# Reading a minibinder's interface with a Sel1 repeat protein

The surface we are looking at belongs to a Sel1 repeat family protein from Morganella. It is a patch of helices and connecting loop, where tyrosines lie among acidic and basic side chains, and a helical minibinder of 75 residues covers it. Every structure and binding outcome here is a computer prediction, and none is a measurement.

Here is the target: MHNRGLRMRYGDNDMNLKPAGILLMSLFMAPYAAAESGGLPPEVVQLQQQAQSGEAQAQYQLAVRYLRGDGVEKNEAQAVTWLEKSAAQHNADALYVLGSLYAHGNGVTEDKNKAVEFYDKAREQNHPGAQYMLGIMYLEGKYVAPNYKYARYLIGEACKGGADGACDAYSRLPPP

And here is the starting binder: SKEEKRKRFQEIYDSLSDEEFKNFIKFLDEKVKNGDLSESIRYLFMGTGDAGKFTKEELEEMLDVFEEFFEEQEQ

Here is the predicted structure of the unmutated complex.
């Protein structure tokens, strides 16, 4: 019954046990790794490294974590910074999300022209969400002059691309 | 005249089938990507529900774009 490991850690107390150790063990299977990474989950640390190295998809994914507060504290301004870097590399998901942020003024001042511009850049890459959002804008005349022919085209393409709700919306459009 | 060009533009635009329109959007996107068409002119095609706001010069350029599109479809 001789556990010298605990005595070797005396300075931390006695550790009793450590609490950190004991409490962490009771809460989770790998808490020690999270503590060593500065409290961030390992997958977030890896994502930060990839984003910092310039990987556009990693920059987008890190931004989404900041928007949701997933493994990091929610921070819309930080998300915008990463989205802008990803969008500068033509990442369609980042372009789409920036369009949404400018449409609602989340982390940026609301700007309808930038919203349309970013959605249109994502649409150029056949991004289904951007196609759907633009389609609704042209159908309703929101931020743009209404254009049913273009709206019908966009919503149809969004349906083919699997955007949620787009096929239902397309089926409800009047025939051409 | 400007009014004649506006009516001609609208006639062509409205006459495009769904497939022709899909191909036209792809054509516009390729022209912009290659630097052969400005983003602002492409945007004007999207605002055709209010073609009365276009200048005569804009309508002329847009009609030339249509002519080029139909010529490429012949190939």

Residues numbered above 100 are the target's, and the rest are the binder's. The binder's second helix lies across Lys149, Tyr150 and Tyr153, while its third faces Asp120, Glu124 and Tyr138. At each step we apply mutations to the running best, beginning with this design.

## 1. D18Y/R42W/M46D/T48Q

If we test D18Y/R42W/M46D/T48Q, it should come out far behind the running best. In the starting design, Asp18 pairs with target Arg152, Arg42 pairs with Asp120 and Glu124, Met46 rests against Tyr138 and Tyr150, and Thr48 hydrogen-bonds to Asn147. The variant has no reliable placement on the target. Removing those charges while putting an acid among aromatic rings is plausibly too much.

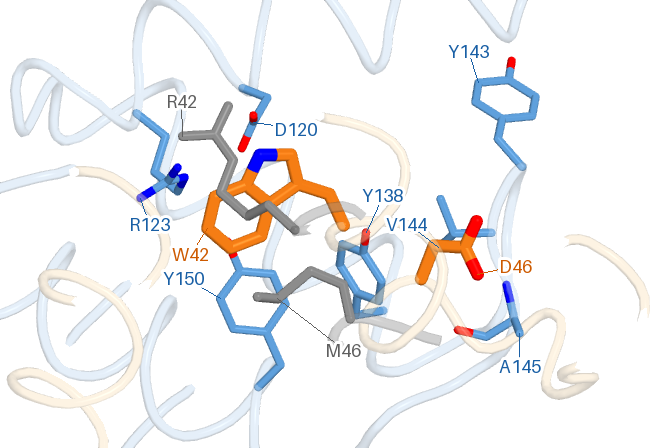
R42W and M46D are overlaid on the earlier pose near Asp120, Arg123, Tyr138 and Tyr150, with old side chains gray, new ones orange and target residues blue. Dashes in these pictures mark polar contacts in a single prediction; the text goes by what most predictions agree on, which may be fewer bonds.

## 2. L16V/D18T/F21M/I25M

The L16V/D18T/F21M/I25M variant is predicted to be a much worse binder than the running best. Phe21 and Ile25, on the second helix, normally cover target Tyr150 and Tyr153, and Leu16's backbone hydrogen-bonds to Lys149. Flexible methionines may fit the rings less well, and Thr18 cannot form a salt bridge with Arg152. With the pose uncertain, that remains inference.

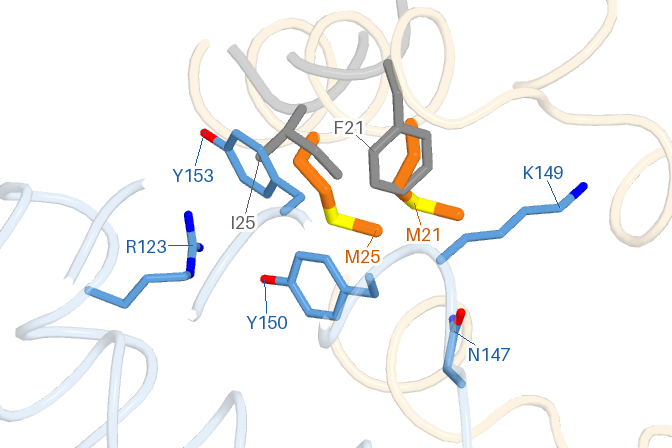
F21M and I25M are shown beside target Lys149, Tyr150 and Tyr153.

## 3. K22A/Y43K

We expect K22A/Y43K to stabilize the complex. Lys22 pairs with target Glu157 but also sits near the positive Lys160. Alanine gives up both interactions and still touches Tyr153, so relief of repulsion may help. On the third helix, Tyr43 only grazes Tyr138, and Lys43 makes no lasting contact. Met46 loses Tyr138, and Thr48 loses its bond to Asn147. We cannot divide the credit, and both mutations enter the running best.

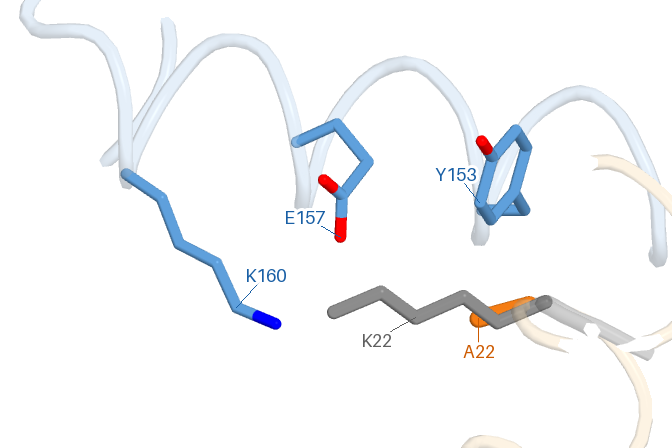
K22A is shown with target Tyr153, Glu157 and Lys160.

## 4. L44N/M46F

With L44N/M46F, the binder is predicted to hold the target less strongly. Phe46 reaches both Tyr138 and Tyr150, but the backbone hydrogen bond to Asn147 disappears, and binder Glu39 approaches the similarly charged Asp120. Position 44 stays off the target, although a polar asparagine could weaken the binder's own packing.

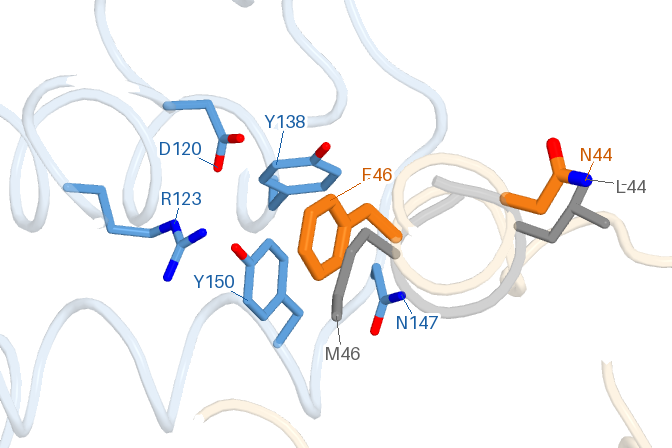
M46F and L44N appear with target residues including Tyr138, Asn147 and Tyr150.

## 5. D14N/M46F

D14N/M46F should finish behind the running best. Position 14, on the first helix, just brushes target Lys149 with either side chain. This time Phe46 contacts both tyrosines and keeps the bond to Asn147. However, Arg42 loses Glu124 and Glu39 again nears Asp120, so the extra aromatic contact may be offset elsewhere.

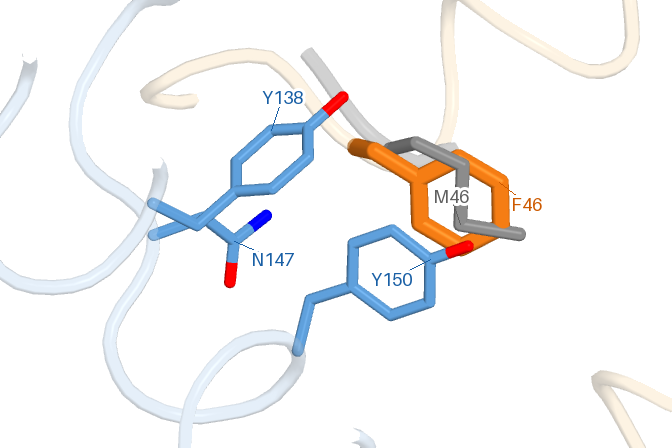
M46F is shown among target Tyr138, Asn147 and Tyr150.

## 6. D14E/L16V/R42Y/M46A

The D14E/L16V/R42Y/M46A variant is modelled as a far poorer binder. Glu14 and Val16 preserve the existing contacts with Lys149. Tyr42 hydrogen-bonds to target Arg123 and Tyr150, but abandons the salt bridges to Asp120 and Glu124. Ala46 still touches Tyr150 without bonding to Asn147. A neutral ring seems a poor substitute for arginine beside these acids, though the other mutations may contribute.

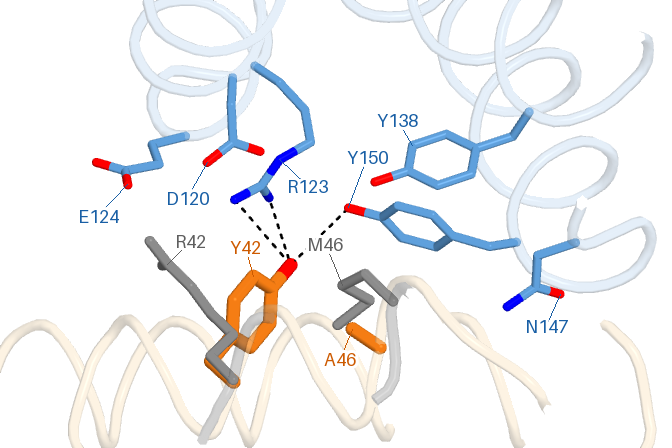
R42Y and M46A are shown near target Asp120, Arg123, Glu124 and Tyr150.

## 7. M46F/G49M

M46F/G49M is predicted to destabilize the complex. Met49, in the loop after the third helix, gains only a glancing contact with target Ala145. Phe46 lies against Tyr150 but lacks methionine's backbone bond to Asn147. Arg42 loses Glu124, and Glu39 nears Asp120. Replacing a glycine may also restrict the loop.

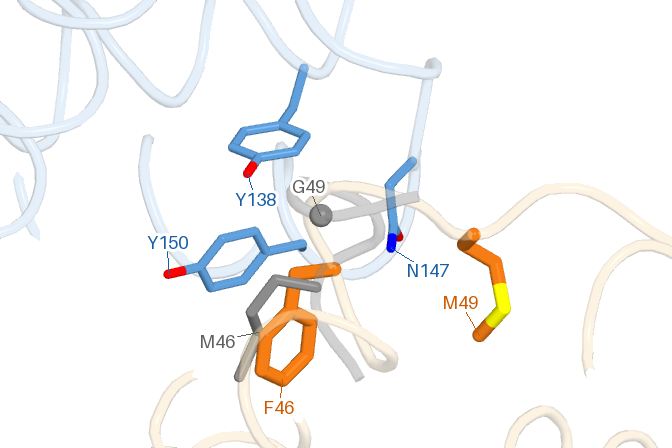
M46F and G49M appear with target Tyr138, Asn147 and Tyr150.

## 8. T48V/D50S

With T48V/D50S, the binder should hold the target about as strongly as before. In the loop, Val48 skims Asn147 and Ser50 settles against Ala145, while Met46 regains Tyr138. Notice that Arg42 loses Glu124 and Glu39 nears Asp120 here too, so those shifts need not bring a net loss. The running best remains the design from step 3.

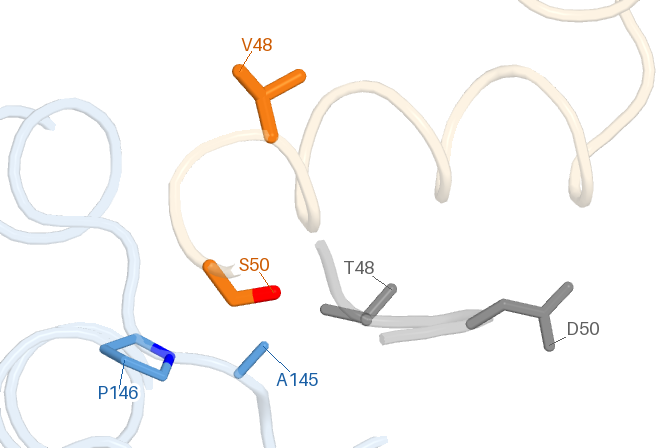
T48V and D50S are shown near target Ala145 and Pro146, with the old binder overlaid on the new pose.

## 9. L16F/D18N/D29Q/G47E

On testing, L16F/D18N/D29Q/G47E should fall well behind the running best. Asp18 and Asp29, on the second helix, pair with target Arg152 and Arg123, and neutral amides cannot supply that attraction. Phe16 enlarges the loop residue by Lys149, and Glu47 adds bulk and charge near Tyr138 and Ala145. No dependable pose emerges to tell these effects apart.

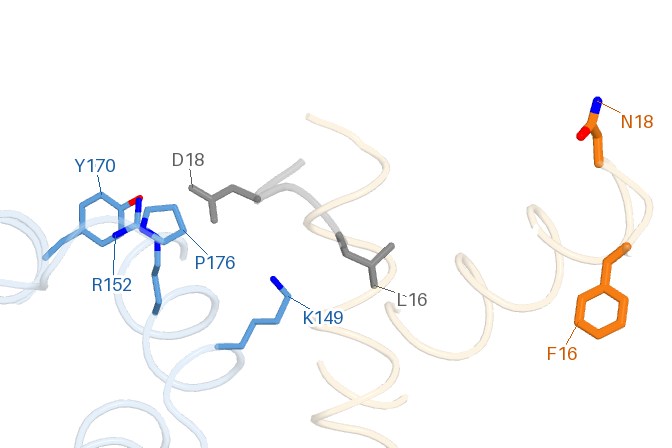
D18N and L16F are overlaid on the earlier pose near target Lys149, Arg152, Tyr170 and Pro176.

## 10. L16Q/F45A

The L16Q/F45A variant is expected to be a much weaker binder. Gln16 keeps the backbone bond to target Lys149, and Ala45 loses only a faint touch on Asn147. The contacts do not explain so large a drop. Perhaps these hydrophobic side chains support the binder's own fold.

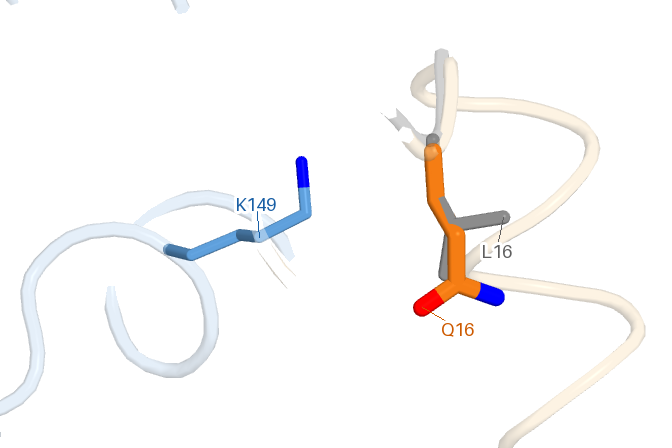
L16Q is shown beside target Lys149.

## 11. M46F/T48V

The computed effect of M46F/T48V is a less stable complex. Phe46 meets Tyr138 and Tyr150 and retains the bond to Asn147, which Val48 grazes. Once more Arg42 loses Glu124 and Glu39 approaches Asp120. Since Val48 is tolerated alongside Ser50 in step 8, suspicion falls on phenylalanine in this background, although it is not isolated.

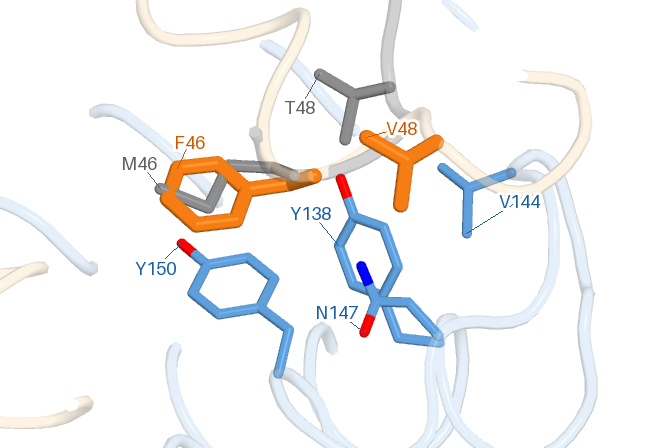
M46F and T48V appear with target Tyr138, Val144, Asn147 and Tyr150.

## 12. Y13V/D14E/A22K/D29P

With Y13V/D14E/A22K/D29P, predicted binding is far weaker. Tyr13 normally hydrogen-bonds to target Asn147 and leans on Lys149, and valine has neither its hydroxyl nor its reach. Pro29 removes the partner of Arg123 and may disrupt the second helix. Lys22 restores an earlier charge, while Glu14 lengthens a peripheral one. The variant's position is too uncertain to read new contacts.

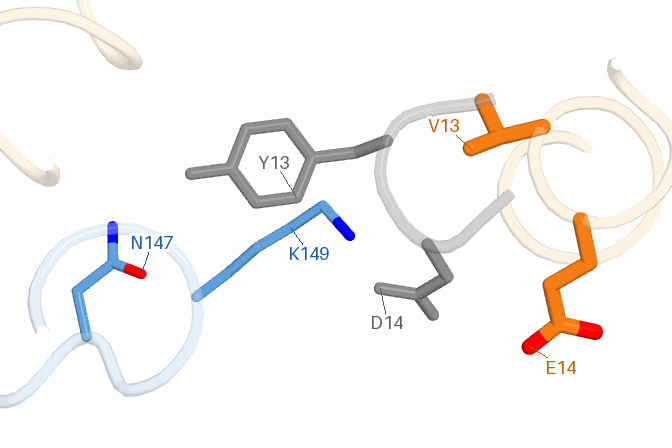
Y13V and D14E are overlaid on the earlier pose beside target Asn147 and Lys149.

## 13. L16N/T48S

L16N/T48S should come out a long way behind the running best. Asn16 preserves the backbone bond to target Lys149, Ser48 brushes Asn147, Arg42 loses Glu124 and Glu39 nears Asp120. Those changes resemble step 8 and hardly explain the drop. Leucine may instead be needed to organize the loop between the first two helices.

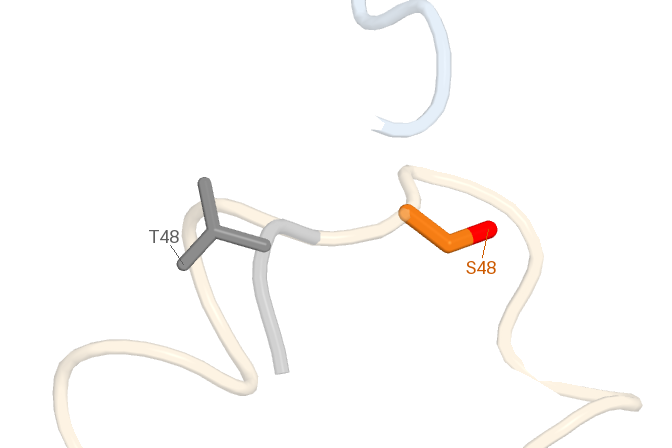
T48S is shown with the old binder overlaid on the new pose and no target residue close enough to draw.

## 14. E39K/M46F/G47A/E71K

The E39K/M46F/G47A/E71K variant is predicted to be a better binder than the running best. Phe46 contacts Tyr138 and Tyr150 and bonds to Asn147 through its backbone. Thr48 regains its own bond to Asn147, and Arg42 keeps both acidic partners. Ala47 gives up glycine's slight contacts with Tyr138 and Ala145.

Neither Lys39 nor Lys71, on the fourth helix, steadily touches the target. So why does Phe46 fare differently here? Lys39 may remove the repulsion with Asp120 seen in the earlier Phe46 variants, and Ala47 may firm up the helix. Neither idea is tested separately, and all four mutations carry forward.

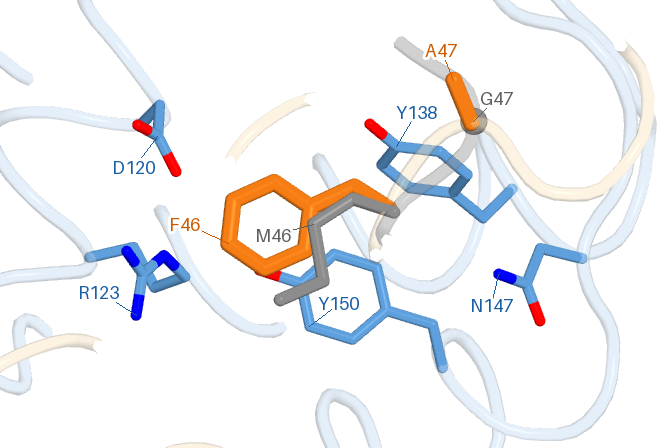
M46F and G47A are shown with target Asp120, Arg123, Tyr138, Asn147 and Tyr150.

## 15. D29Q/R42N

D29Q/R42N is expected to destabilize the complex greatly. Gln29 only brushes target Arg123, where aspartate forms a salt bridge, and the short Asn42 loses Asp120 and Glu124 altogether. Removing Arg42's repulsion with Arg123 apparently cannot compensate. This charged patch seems to need complementary charges more than polarity alone.

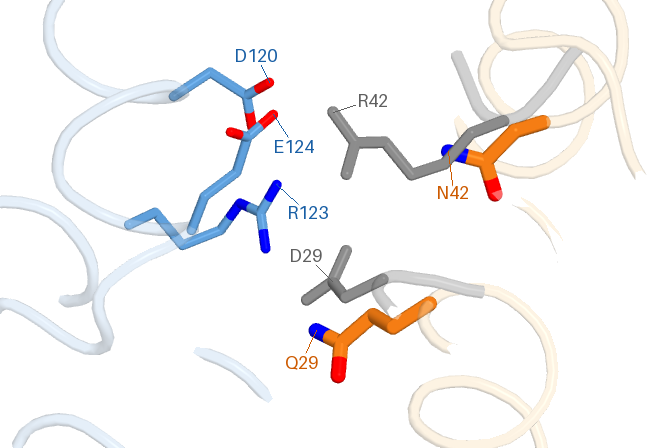
R42N and D29Q appear opposite target Asp120, Arg123 and Glu124.

## 16. F45M/F46W

With F45M/F46W, the binder should hold the target less strongly. Met45 grazes Asn147 as phenylalanine does, and Trp46 retains Tyr138, Tyr150 and the backbone bond. What disappears is Thr48's hydrogen bond to Asn147. The larger ring may nudge the loop, or Met45 may support the helix less well.

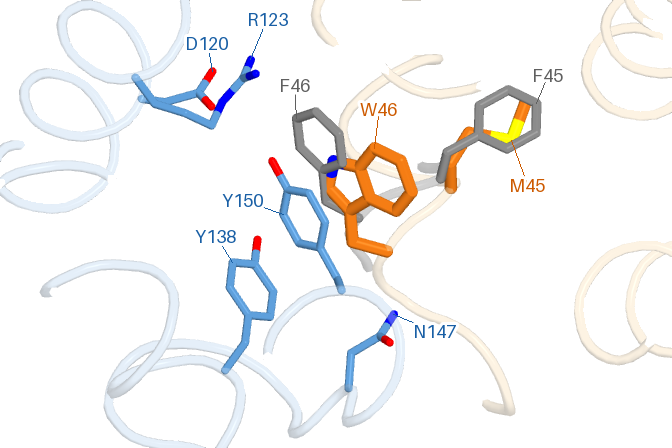
F46W and F45M are shown with target residues including Tyr138, Asn147 and Tyr150.

## 17. I25W/D29H/K39H/R42W

If tested, I25W/D29H/K39H/R42W should trail the running best by a wide margin. Tryptophan may crowd the place Ile25 occupies against target Tyr150 and Tyr153. His29 and Trp42 remove the charges that pair with Arg123, Asp120 and Glu124, while His39 replaces a residue without a lasting contact. The complex cannot be modelled convincingly, so these reasons are tentative.

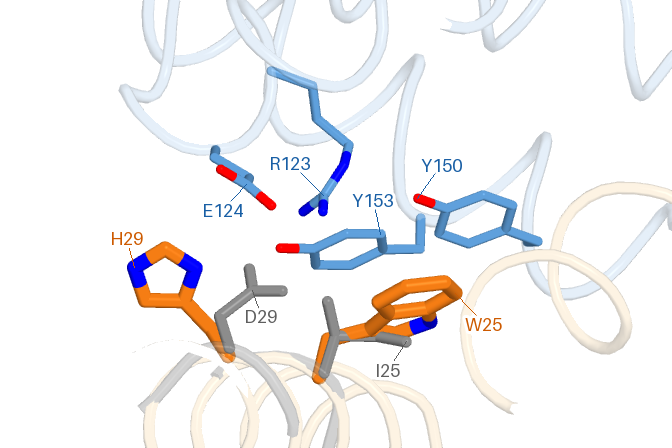
I25W and D29H are overlaid on the earlier pose near target Arg123, Glu124, Tyr150 and Tyr153.

## What this target wants

The best design overall comes from step 14 and carries K22A/E39K/Y43K/M46F/G47A/E71K. It is predicted to bind far better than the starting design, with a confidently modelled interface.

Its sequence is: SKEEKRKRFQEIYDSLSDEEFANFIKFLDEKVKNGDLSKSIRKLFFATGDAGKFTKEELEEMLDVFEEFFKEQEQ

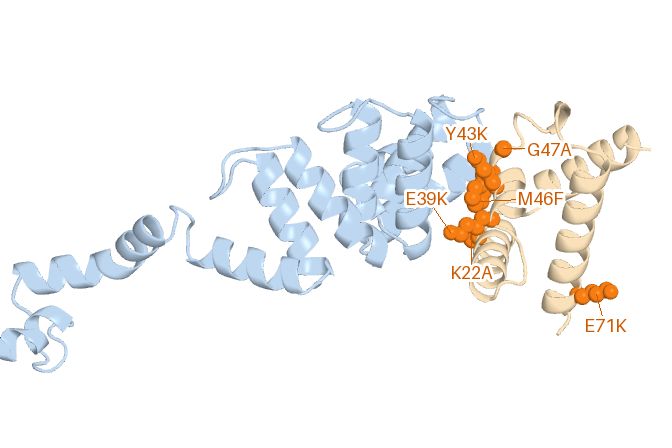
The final complex shows the target in pale blue, the binder in pale orange and the side chains changed from the start as orange spheres.

The predictions favor a hydrophobic center, with binder Phe21 and Ile25 against target Tyr150 and Tyr153 and a small alanine at 22. At 46, methionine serves, and phenylalanine is favored only in the company of Lys39, Ala47 and Lys71.

Around that center they favor matched charges: Asp18 for Arg152, Asp29 for Arg123, and Arg42 for Asp120 and Glu124. Target Asn147 takes hydrogen bonds from Tyr13, Thr48 and the backbone at 46, though the loop at 48 and 50 allows some variation. Leucine is favored at 16, even though its contact with Lys149 is through the backbone.

Because the mutations come in groups, each preference is an inference. Together, the predictions advise against neutralizing the paired charges, replacing Leu16, putting tryptophan at the interface, or adding contacts without checking the charges nearby.